The target is an archaeal Roadblock/LAMTOR2 domain-containing protein.

Target sequence: MIEKPLEELSWIEGVREIYVVSQEGFVLFKRGESGEDVAQTLVGYLNNIGLKETELGDLEFGIFDGEKMSSIVVLGKRISLVVFLESEFSLAFTIKKAKEAVQKIESLI

Starting nanobody, numbered sequentially along the chain: QVQLVESGGGSVQAGGSLRLSCAASGTTSDFYALGWFRQAPGKEREGVAALLTILDETYYADSVKGRFTVSLDNAKNTVYLQMNSLKPEDTALYYCAAVRKGGIFFLGLGGYNYWGQGTQVTVSA

The two are predicted to dock like this:
């Protein structure tokens, strides 16, 4: 079940909300109340910029900075993971863990 | 505001080496990524190499893998492109580019919003 990788992400200090979004744009799972529309919009944005494969590798993730929160979007083959992280906390650690979580989720579905 | 200044371009015979430098006016801890791009006459600009400073990861175009190496000197706020085994096809204007924190970044082509003026590399047969 995908709850365990998501629960582990939720333990990261500063993580406030988590969304799993399908290729079609549906929220398959969420941990949070306010970020669903933003999560769907960010996944749609990355999918629509037309960068599926580049000379430097596939598009894997994006960072969208706000004043108090950063939005991290990690693209998988069948799902994307969106994590909202408070700005004073580590983006690098959270991105690494989010990438690992996407891999685990995709192995289960 | 970030300023990027490339240096180290020049003319070399095939098989030779050059090292490009890109000095940044800010600290490199202010960036998500630093990259090298190139544009040959009559062609579109293309990515050559990138250093994702946020993750300490490097990426290369297939055409340069094994020949080019990107590296960073944090103390000098300078990113380097070591170019070995150069080929005539590597002839191009080489640009340094950066993605500063506080914006939008995505791996590959997006979010590079600071660009240098370029340094010419010419490789003769």
């Amino acid at each position: 079940m995908i709850e365990k990788p998501l629960e582990e992400l939720s333990w990261i200090e500063g993580v406030r909300e988590i969304y799993v979004v399908s290729q079609e744009g549906f929220v398959l799972f969420k941990r949070g109340e306010s970020g669903e529309d933003v999560a769907q919009t960010l996944v749609g944005y990355l999918n629509n910029i037309g960068l599926k494969e580049t000379e430097l590798g596939d598009l894997e993730f994006g960072i969208f900075d706000g004043e108090k929160m950063s939005s991290i979007v990690v693209l998988g083959k069948r799902i994307s993971l969106v994590v909202f992280l408070e700005s004073e906390f580590s983006l690098a650690f959270t991105i690494k863990k989010a990438k690992e979580a996407v891999q685990k989720i995709e192995s289960l579905i | 505001q970030v300023q990027l200044v490339e240096s180290g371009g020049g003319s070399v015979q095939a098989g030779g080496s050059l090292r490009l430098s890109c000095a940044a006016s800010g600290t490199t801890s202010d960036f998500y990524a630093l990259g090298w791009f190139r544009q040959a006459p009559g062609k579109e600009r293309e990515g050559v190499a990138a250093l994702l400073t946020i993750l300490d990861e490097t990426y290369y175009a297939d055409s340069v893998k094994g020949r080019f190496t990107v590296s960073l000197d944090n103390a000098k706020n300078t990113v380097y492109l070591q170019m070995n085994s150069l080929k005539p096809e590597d002839t191009a204007l080489y640009y340094c580019a950066a993605v500063r924190k506080g914006g939008i970044f995505f791996l590959g082509l997006g979010g590079y919003n600071y660009w240098g003026q370029g340094t010419q590399v010419t490789v003769s047969a």

All structures and binding effects described here were computed, not measured.

## Mutant 1

The changes were L to G at position 55 in CDR2 and K to R at position 101 in CDR3. The leucine had nestled against target F61, A92 and I95, while the lysine only grazed target D65. Predicted affinity fell sharply, and no reliable complex emerged. Stripping a side chain from a hydrophobic patch seemed the likelier cause, though the changes were not separated.

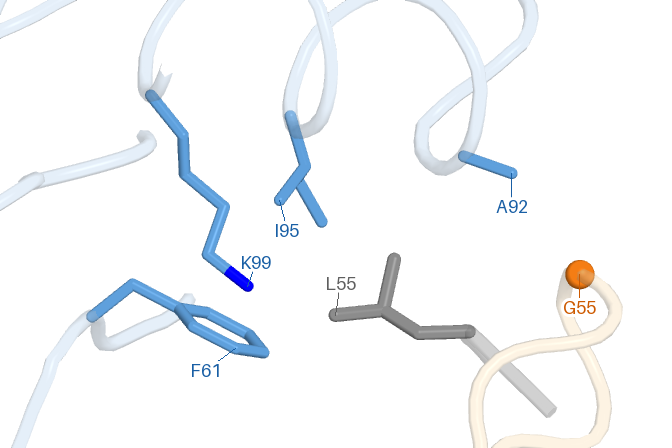
L to G at position 55 near target F61, A92, I95 and K99, with the old side chain gray, the new orange and target residues blue. Only one of the repeated predictions is pictured each time, with dashes for its possible hydrogen bonds; some don't hold up in repeat predictions, and the text doesn't count them.

## Mutant 2

CDR3 took F to D at position 105 and L to I at 109. F105 had rested on target F61 and I63, bonding backbone to backbone with I63, and L109 had brushed target T54. Relative to the parent, the modelled association was far weaker, with no dependable pose. Burying a carboxylate against nonpolar residues may have been the problem.

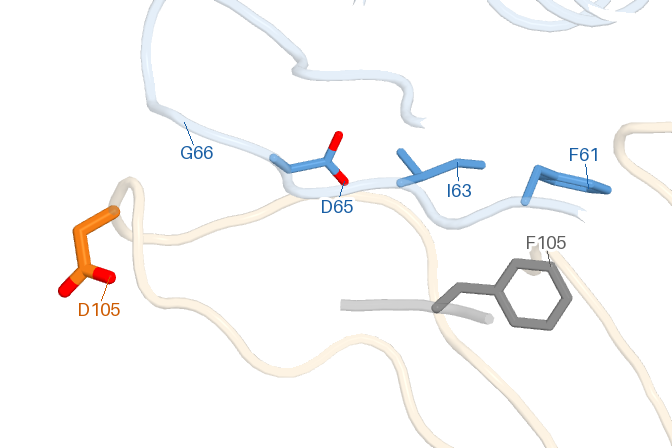
F to D at position 105, overlaid on the parent's pose, with target F61, I63 and D65.

## Mutant 3

This mutant combined I to P at position 54, Y to F at 59 and G to P at 102. I54 and Y59, in CDR2, had touched target L91 and L56 respectively, and the G102 backbone had hydrogen-bonded to target D65. Incorporating these changes was predicted to reduce affinity greatly, and the nanobody could not be placed reliably. Proline restricts the backbone and lacks an amide hydrogen, so either proline could have disrupted its loop.

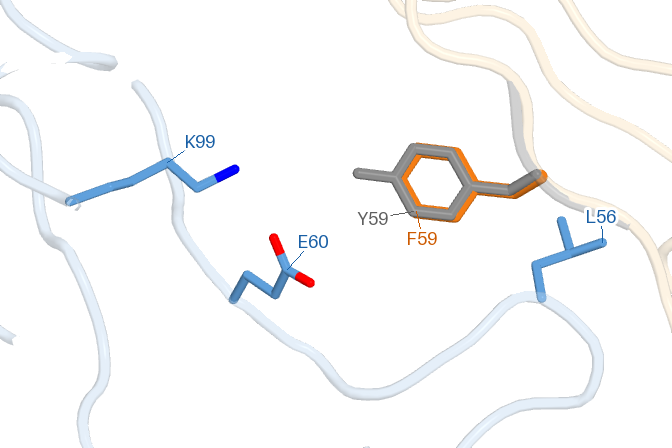
Y to F at position 59, overlaid on the parent's pose, with target L56, E60 and K99.

## Mutant 4

Next came Y to R at position 32 in CDR1 and L to S at 109. The tyrosine had lain against target I63, D65 and L91, hydrogen-bonding to D65, while L109 skimmed target T54. Predicted affinity was essentially unaltered, and the parent stayed. R32 formed salt bridges with target D65 and E88, S109 made no steady contact, and binder G103 lost one bond to D65. Charge pairing perhaps offset the lost packing.

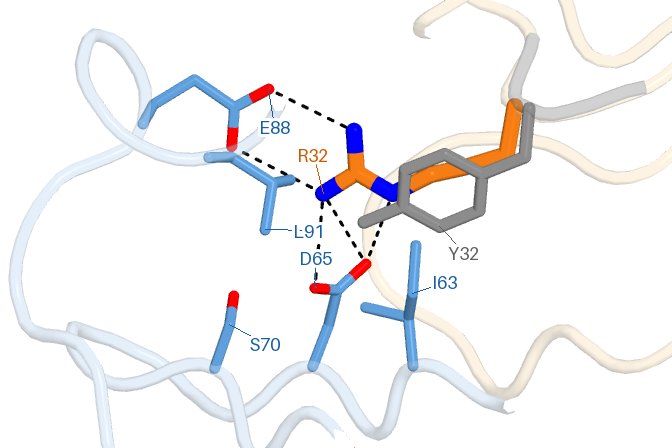
Y to R at position 32, with target I63, D65, E88 and L91.

## Mutant 5

The only change was L to I at position 55, where leucine covered target F61, A92 and I95. The modelled association was about as strong as the parent's. Isoleucine kept F61 and I95 and traded A92 for target K96, so a similar aliphatic group apparently sufficed. Target E60 gained a hydrogen bond from binder Y59, but also a like-charged neighbor in binder E57.

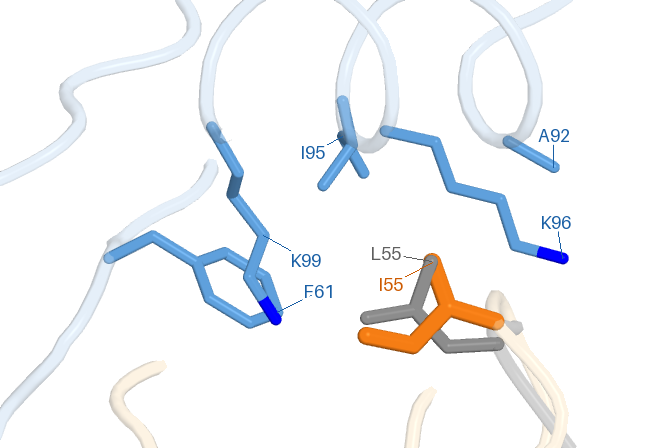
L to I at position 55, with target F61, A92, I95 and K96.

## Mutant 6

CDR2 received L to G at position 52, I to T at 54 and Y to M at 59. The old residues had contacted target F61, L91 and L56, respectively. The combination was expected to cut affinity severely, and it yielded no credible complex. Losing hydrophobic surface at both 52 and 54 plausibly undermined the loop's grip.

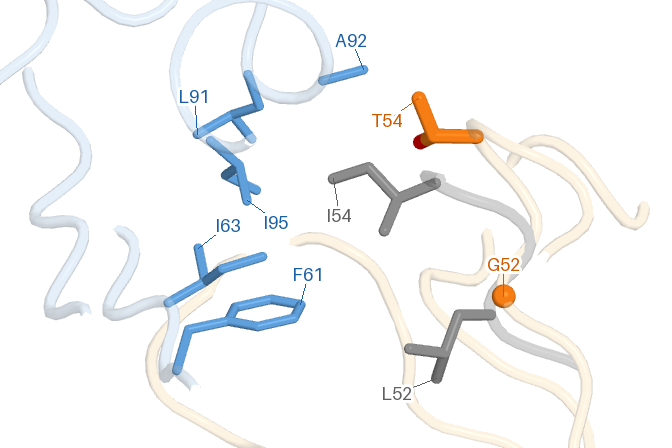
I to T at position 54 and L to G at 52, overlaid on the parent's pose, with target F61, I63 and L91.

## Mutant 7

Here the changes were Y to Q at position 59, G to Y at 102 and I to V at 104, whose original residues met target L56, D65 and F64, respectively. Predicted affinity was plainly compromised. Q59 and V104 kept their partners, but Y102 lost the backbone bond to D65. Binder G103 also lost a bond to D65, and binder L52 left target F61. A bulky residue at 102 may have shifted the loop.

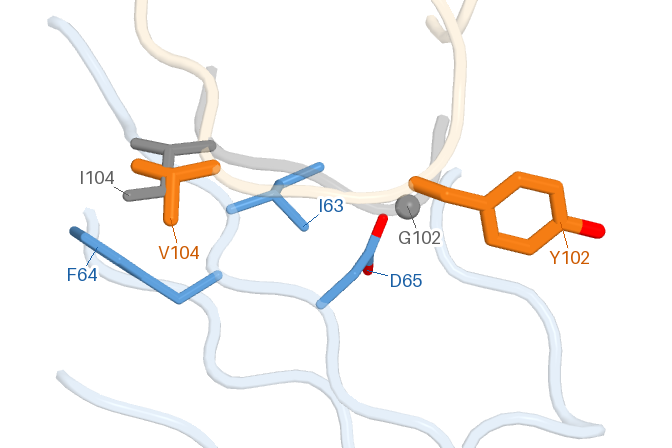
I to V at position 104 and G to Y at 102, with target I63, F64 and D65.

## Mutant 8

F to G at position 105 removed the ring that lay over target F61 and I63. Relative to the parent, this did not appreciably alter the predicted association. The side-chain packing vanished, but the backbone bond to I63 survived. The main chain therefore seemed to matter most here, and mutant 2 probably suffered more from the aspartate than from the missing ring.

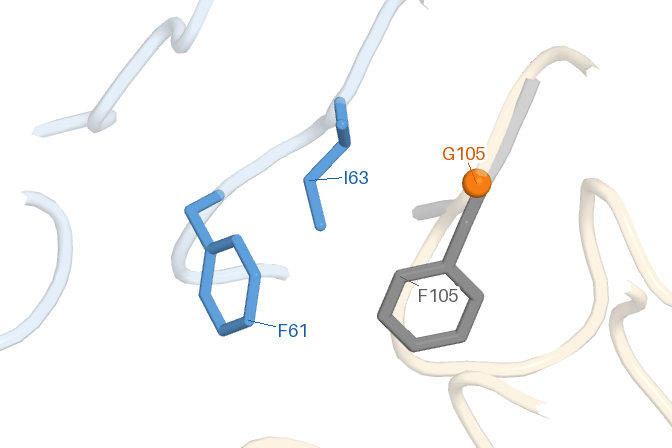
F to G at position 105, with target F61 and I63.

## Mutant 9

All three CDRs changed, with Y to T at position 32, L to F at 52 and G to Q at 108. Y32 had engaged target I63, D65 and L91, L52 had touched target F61, and G108 had grazed target T54. Incorporating the set was predicted to reduce affinity drastically, leaving no trustworthy pose. Threonine may have been too short to reach D65, or glutamine may have crowded the CDR3 loop.

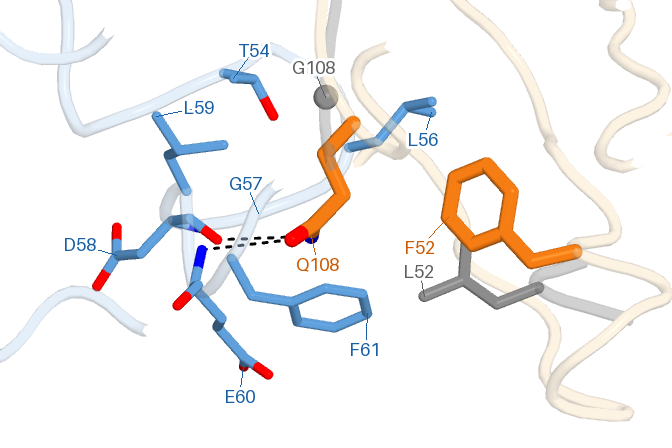
G to Q at position 108 and L to F at 52, with target T54 and L56 through F61.

## Mutant 10

The change was L to S at position 107, where leucine's contribution had been a backbone bond to target F61. Predicted affinity improved, and this mutant became the parent. Serine kept that bond, nestled against F61 and added hydrogen bonds to the backbone of target E60 and F61. Binder L109 settled onto target L59, and binder E46 no longer sat near the like-charged target E55. A small hydroxyl probably suited the exposed main chain where the target's loop entered its strand.

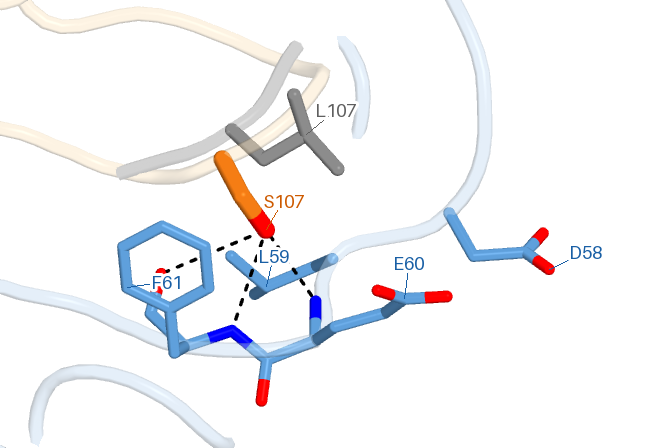
L to S at position 107, with target D58, L59, E60 and F61.

## Mutant 11

I to M at position 104 replaced a branched side chain that leaned on target F64. The computed association was much the same as the parent's, so the change was not kept. Methionine also leaned on F64, suggesting that either nonpolar shape served.

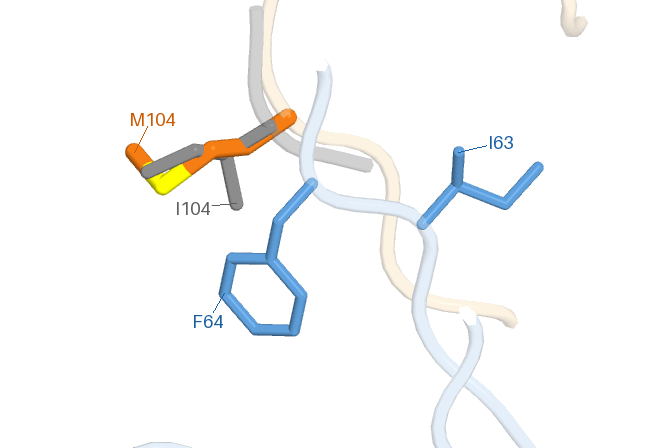
I to M at position 104, with target I63 and F64.

## Mutant 12

This mutant carried Y to N at position 32, I to V at 54 and S to R at 107. Y32 had contacted target I63, D65 and L91, I54 had met target L91 and A92, and S107 had bonded to the target backbone at E60 and F61. These changes were expected to reduce affinity heavily, and no convincing complex formed. Arginine may not have fitted the serine's niche, although shortening residue 32 was again a suspect.

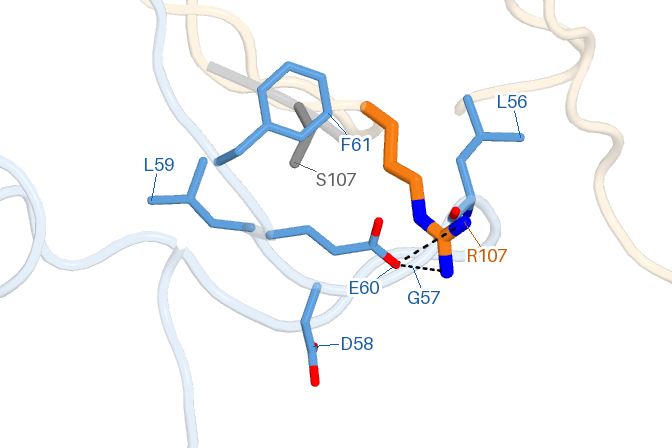
S to R at position 107, with target L56 through F61.

## Mutant 13

I to M at position 104 returned alongside F to V at 106. I104 had touched target F64, while F106 had spread across target Y45, L46, I49, L59 and F64. Predicted affinity improved, and both changes were carried forward. V106 contacted just L46 and I49, M104 reached Y45 as well as F64, and binder A50 met target L56. Since methionine alone had been neutral, valine seemed necessary for the gain, perhaps by letting the loop sit more comfortably against the helix.

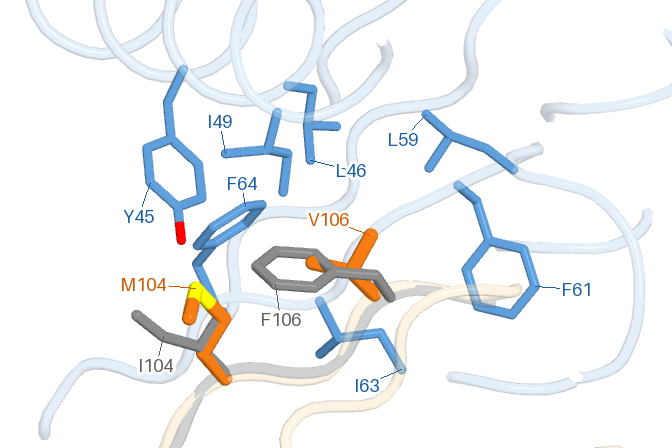
F to V at position 106 and I to M at 104, with target Y45, L46, I49 and F64.

## Mutant 14

Y to S at position 59 shortened a residue lying on target L56 and G57. Relative to the parent, the modelled association hardly moved. Serine only brushed those residues, and binder E57 came near the like-charged target E60. The ring apparently contributed little.

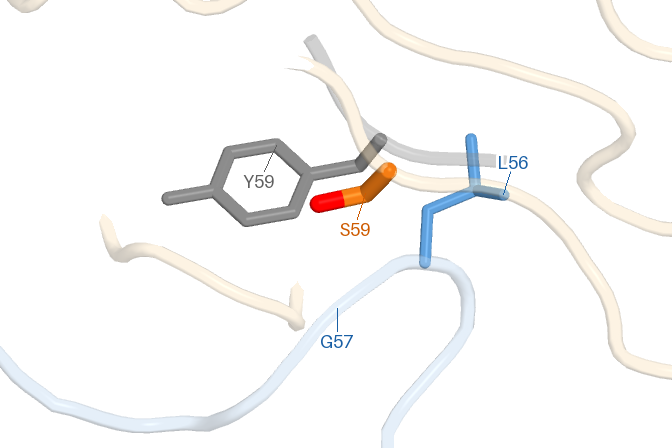
Y to S at position 59, with target L56 and G57.

## Mutant 15

The change was G to Y at position 103, whose backbone hydrogen-bonded to target D65. Incorporating it was not predicted to alter affinity, and the parent remained. Tyrosine preserved those bonds, while binder F37 lost contact with target E55. An interaction made through the main chain could apparently accommodate a large side chain here.

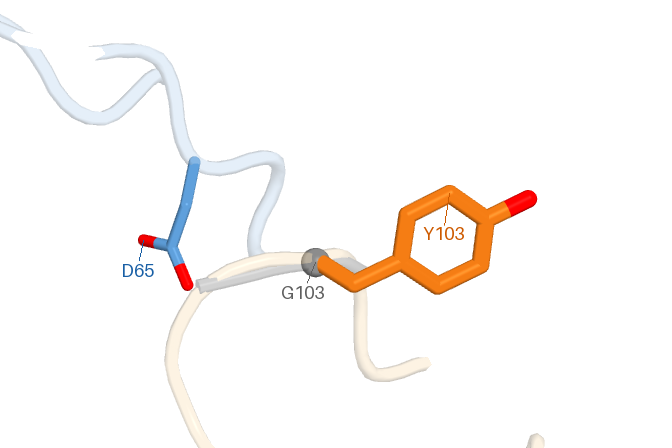
G to Y at position 103, with target D65.

## Mutant 16

The changes were L to I at position 52, Y to D at 59 and G to S at 103. L52 had rested on target F61, Y59 on target L56 and G57, and G103 had bonded to target D65. Predicted affinity was effectively unaltered. I52 only grazed F61, D59 and S103 kept the old contacts, and binder G108 gained a backbone bond to target D58. Small losses and gains may have cancelled.

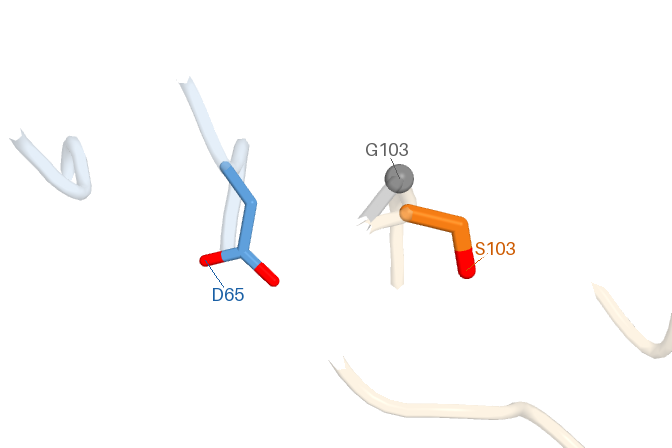
G to S at position 103, with target D65.

## Mutant 17

CDR3 took G to Y at position 103, L to S at 109 and G to A at 111. G103 had bonded to target D65, L109 had lain against target I49, T54 and L59, and G111 had no steady partner. Relative to the parent, the predicted association strengthened, and all three changes were kept. Y103 retained the D65 bonds, S109 just brushed target E53, and A111 still had no steady partner. These contacts did not explain the gain. Tyrosine alone had been neutral, which pointed to 109, 111 or the combination.

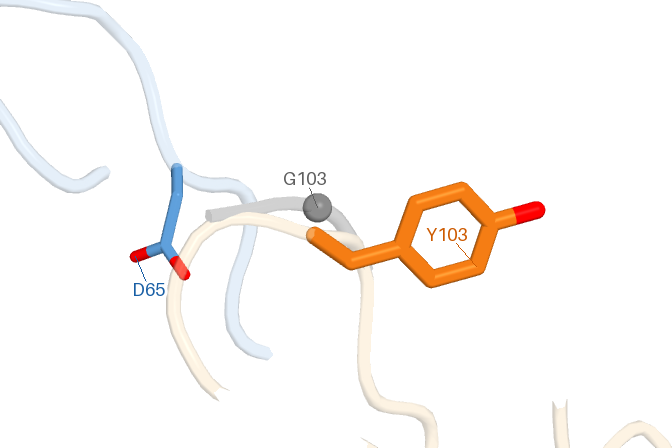
G to Y at position 103, with target D65.

## Mutant 18

L to F at position 52 enlarged a side chain touching target F61. It was expected to leave affinity about the same, and was not adopted. The ring reached target F61 and I63, and binder G110 gained a backbone bond to target E53, but binder L55 lost target F61 and I95. Phenylalanine seemed to gain packing at its neighbor's expense.

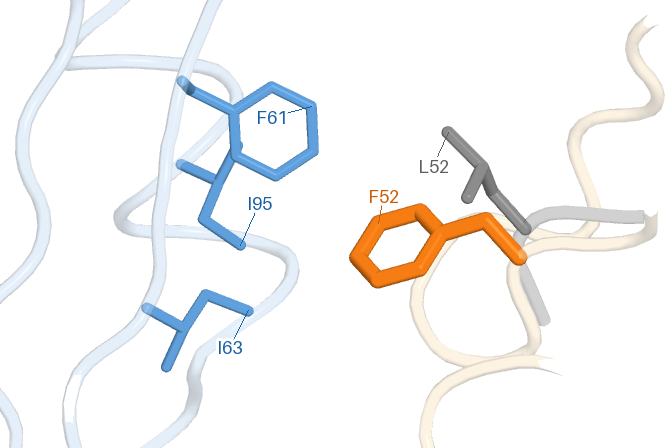
L to F at position 52, with target F61, I63 and I95.

## What the target wants

The best design was mutant 17, with a confidently modelled interface and far better predicted binding than the start. It carried Y103, M104, V106, S107, S109 and A111, all in CDR3.

Final sequence: QVQLVESGGGSVQAGGSLRLSCAASGTTSDFYALGWFRQAPGKEREGVAALLTILDETYYADSVKGRFTVSLDNAKNTVYLQMNSLKPEDTALYYCAAVRKGYMFVSGSGAYNYWGQGTQVTVSA

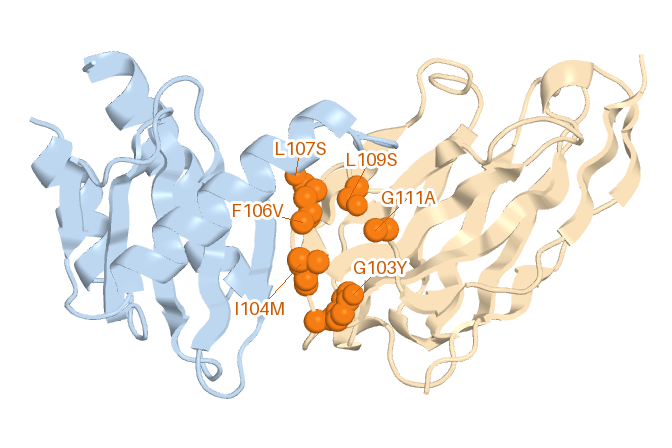
The final complex, with the target pale blue, the binder pale orange and side chains that differ from the start as orange spheres.

The predictions favored a CDR3 whose backbone paired with the target strand from F61 to D65, through binder positions 103, 105 and 107. Side chains at 103 and 105 could vary widely in size. Serine was preferred at 107, where it could bond to the target backbone. Methionine at 104 together with valine at 106 suited the hydrophobic surface of target Y45, L46, I49 and F64. Glycines at 102 and 108 looked worth keeping, since in the final model they bonded to target D65 and the E55–L56 backbone, respectively.

Outside CDR3, the models favored nonpolar residues at binder 52, 54 and 55, facing target F61 and the helix bearing L91, A92 and I95. They also favored a side chain at 32 long enough to reach target D65, such as tyrosine or arginine. Position 59 was permissive.

The changes to avoid were aspartate at 105, arginine at 107, proline at 54, larger residues at 102 or 108, short residues at 32, and glycine at 52 or 55. Each appeared only alongside other changes, so its individual cost to predicted binding remained an inference.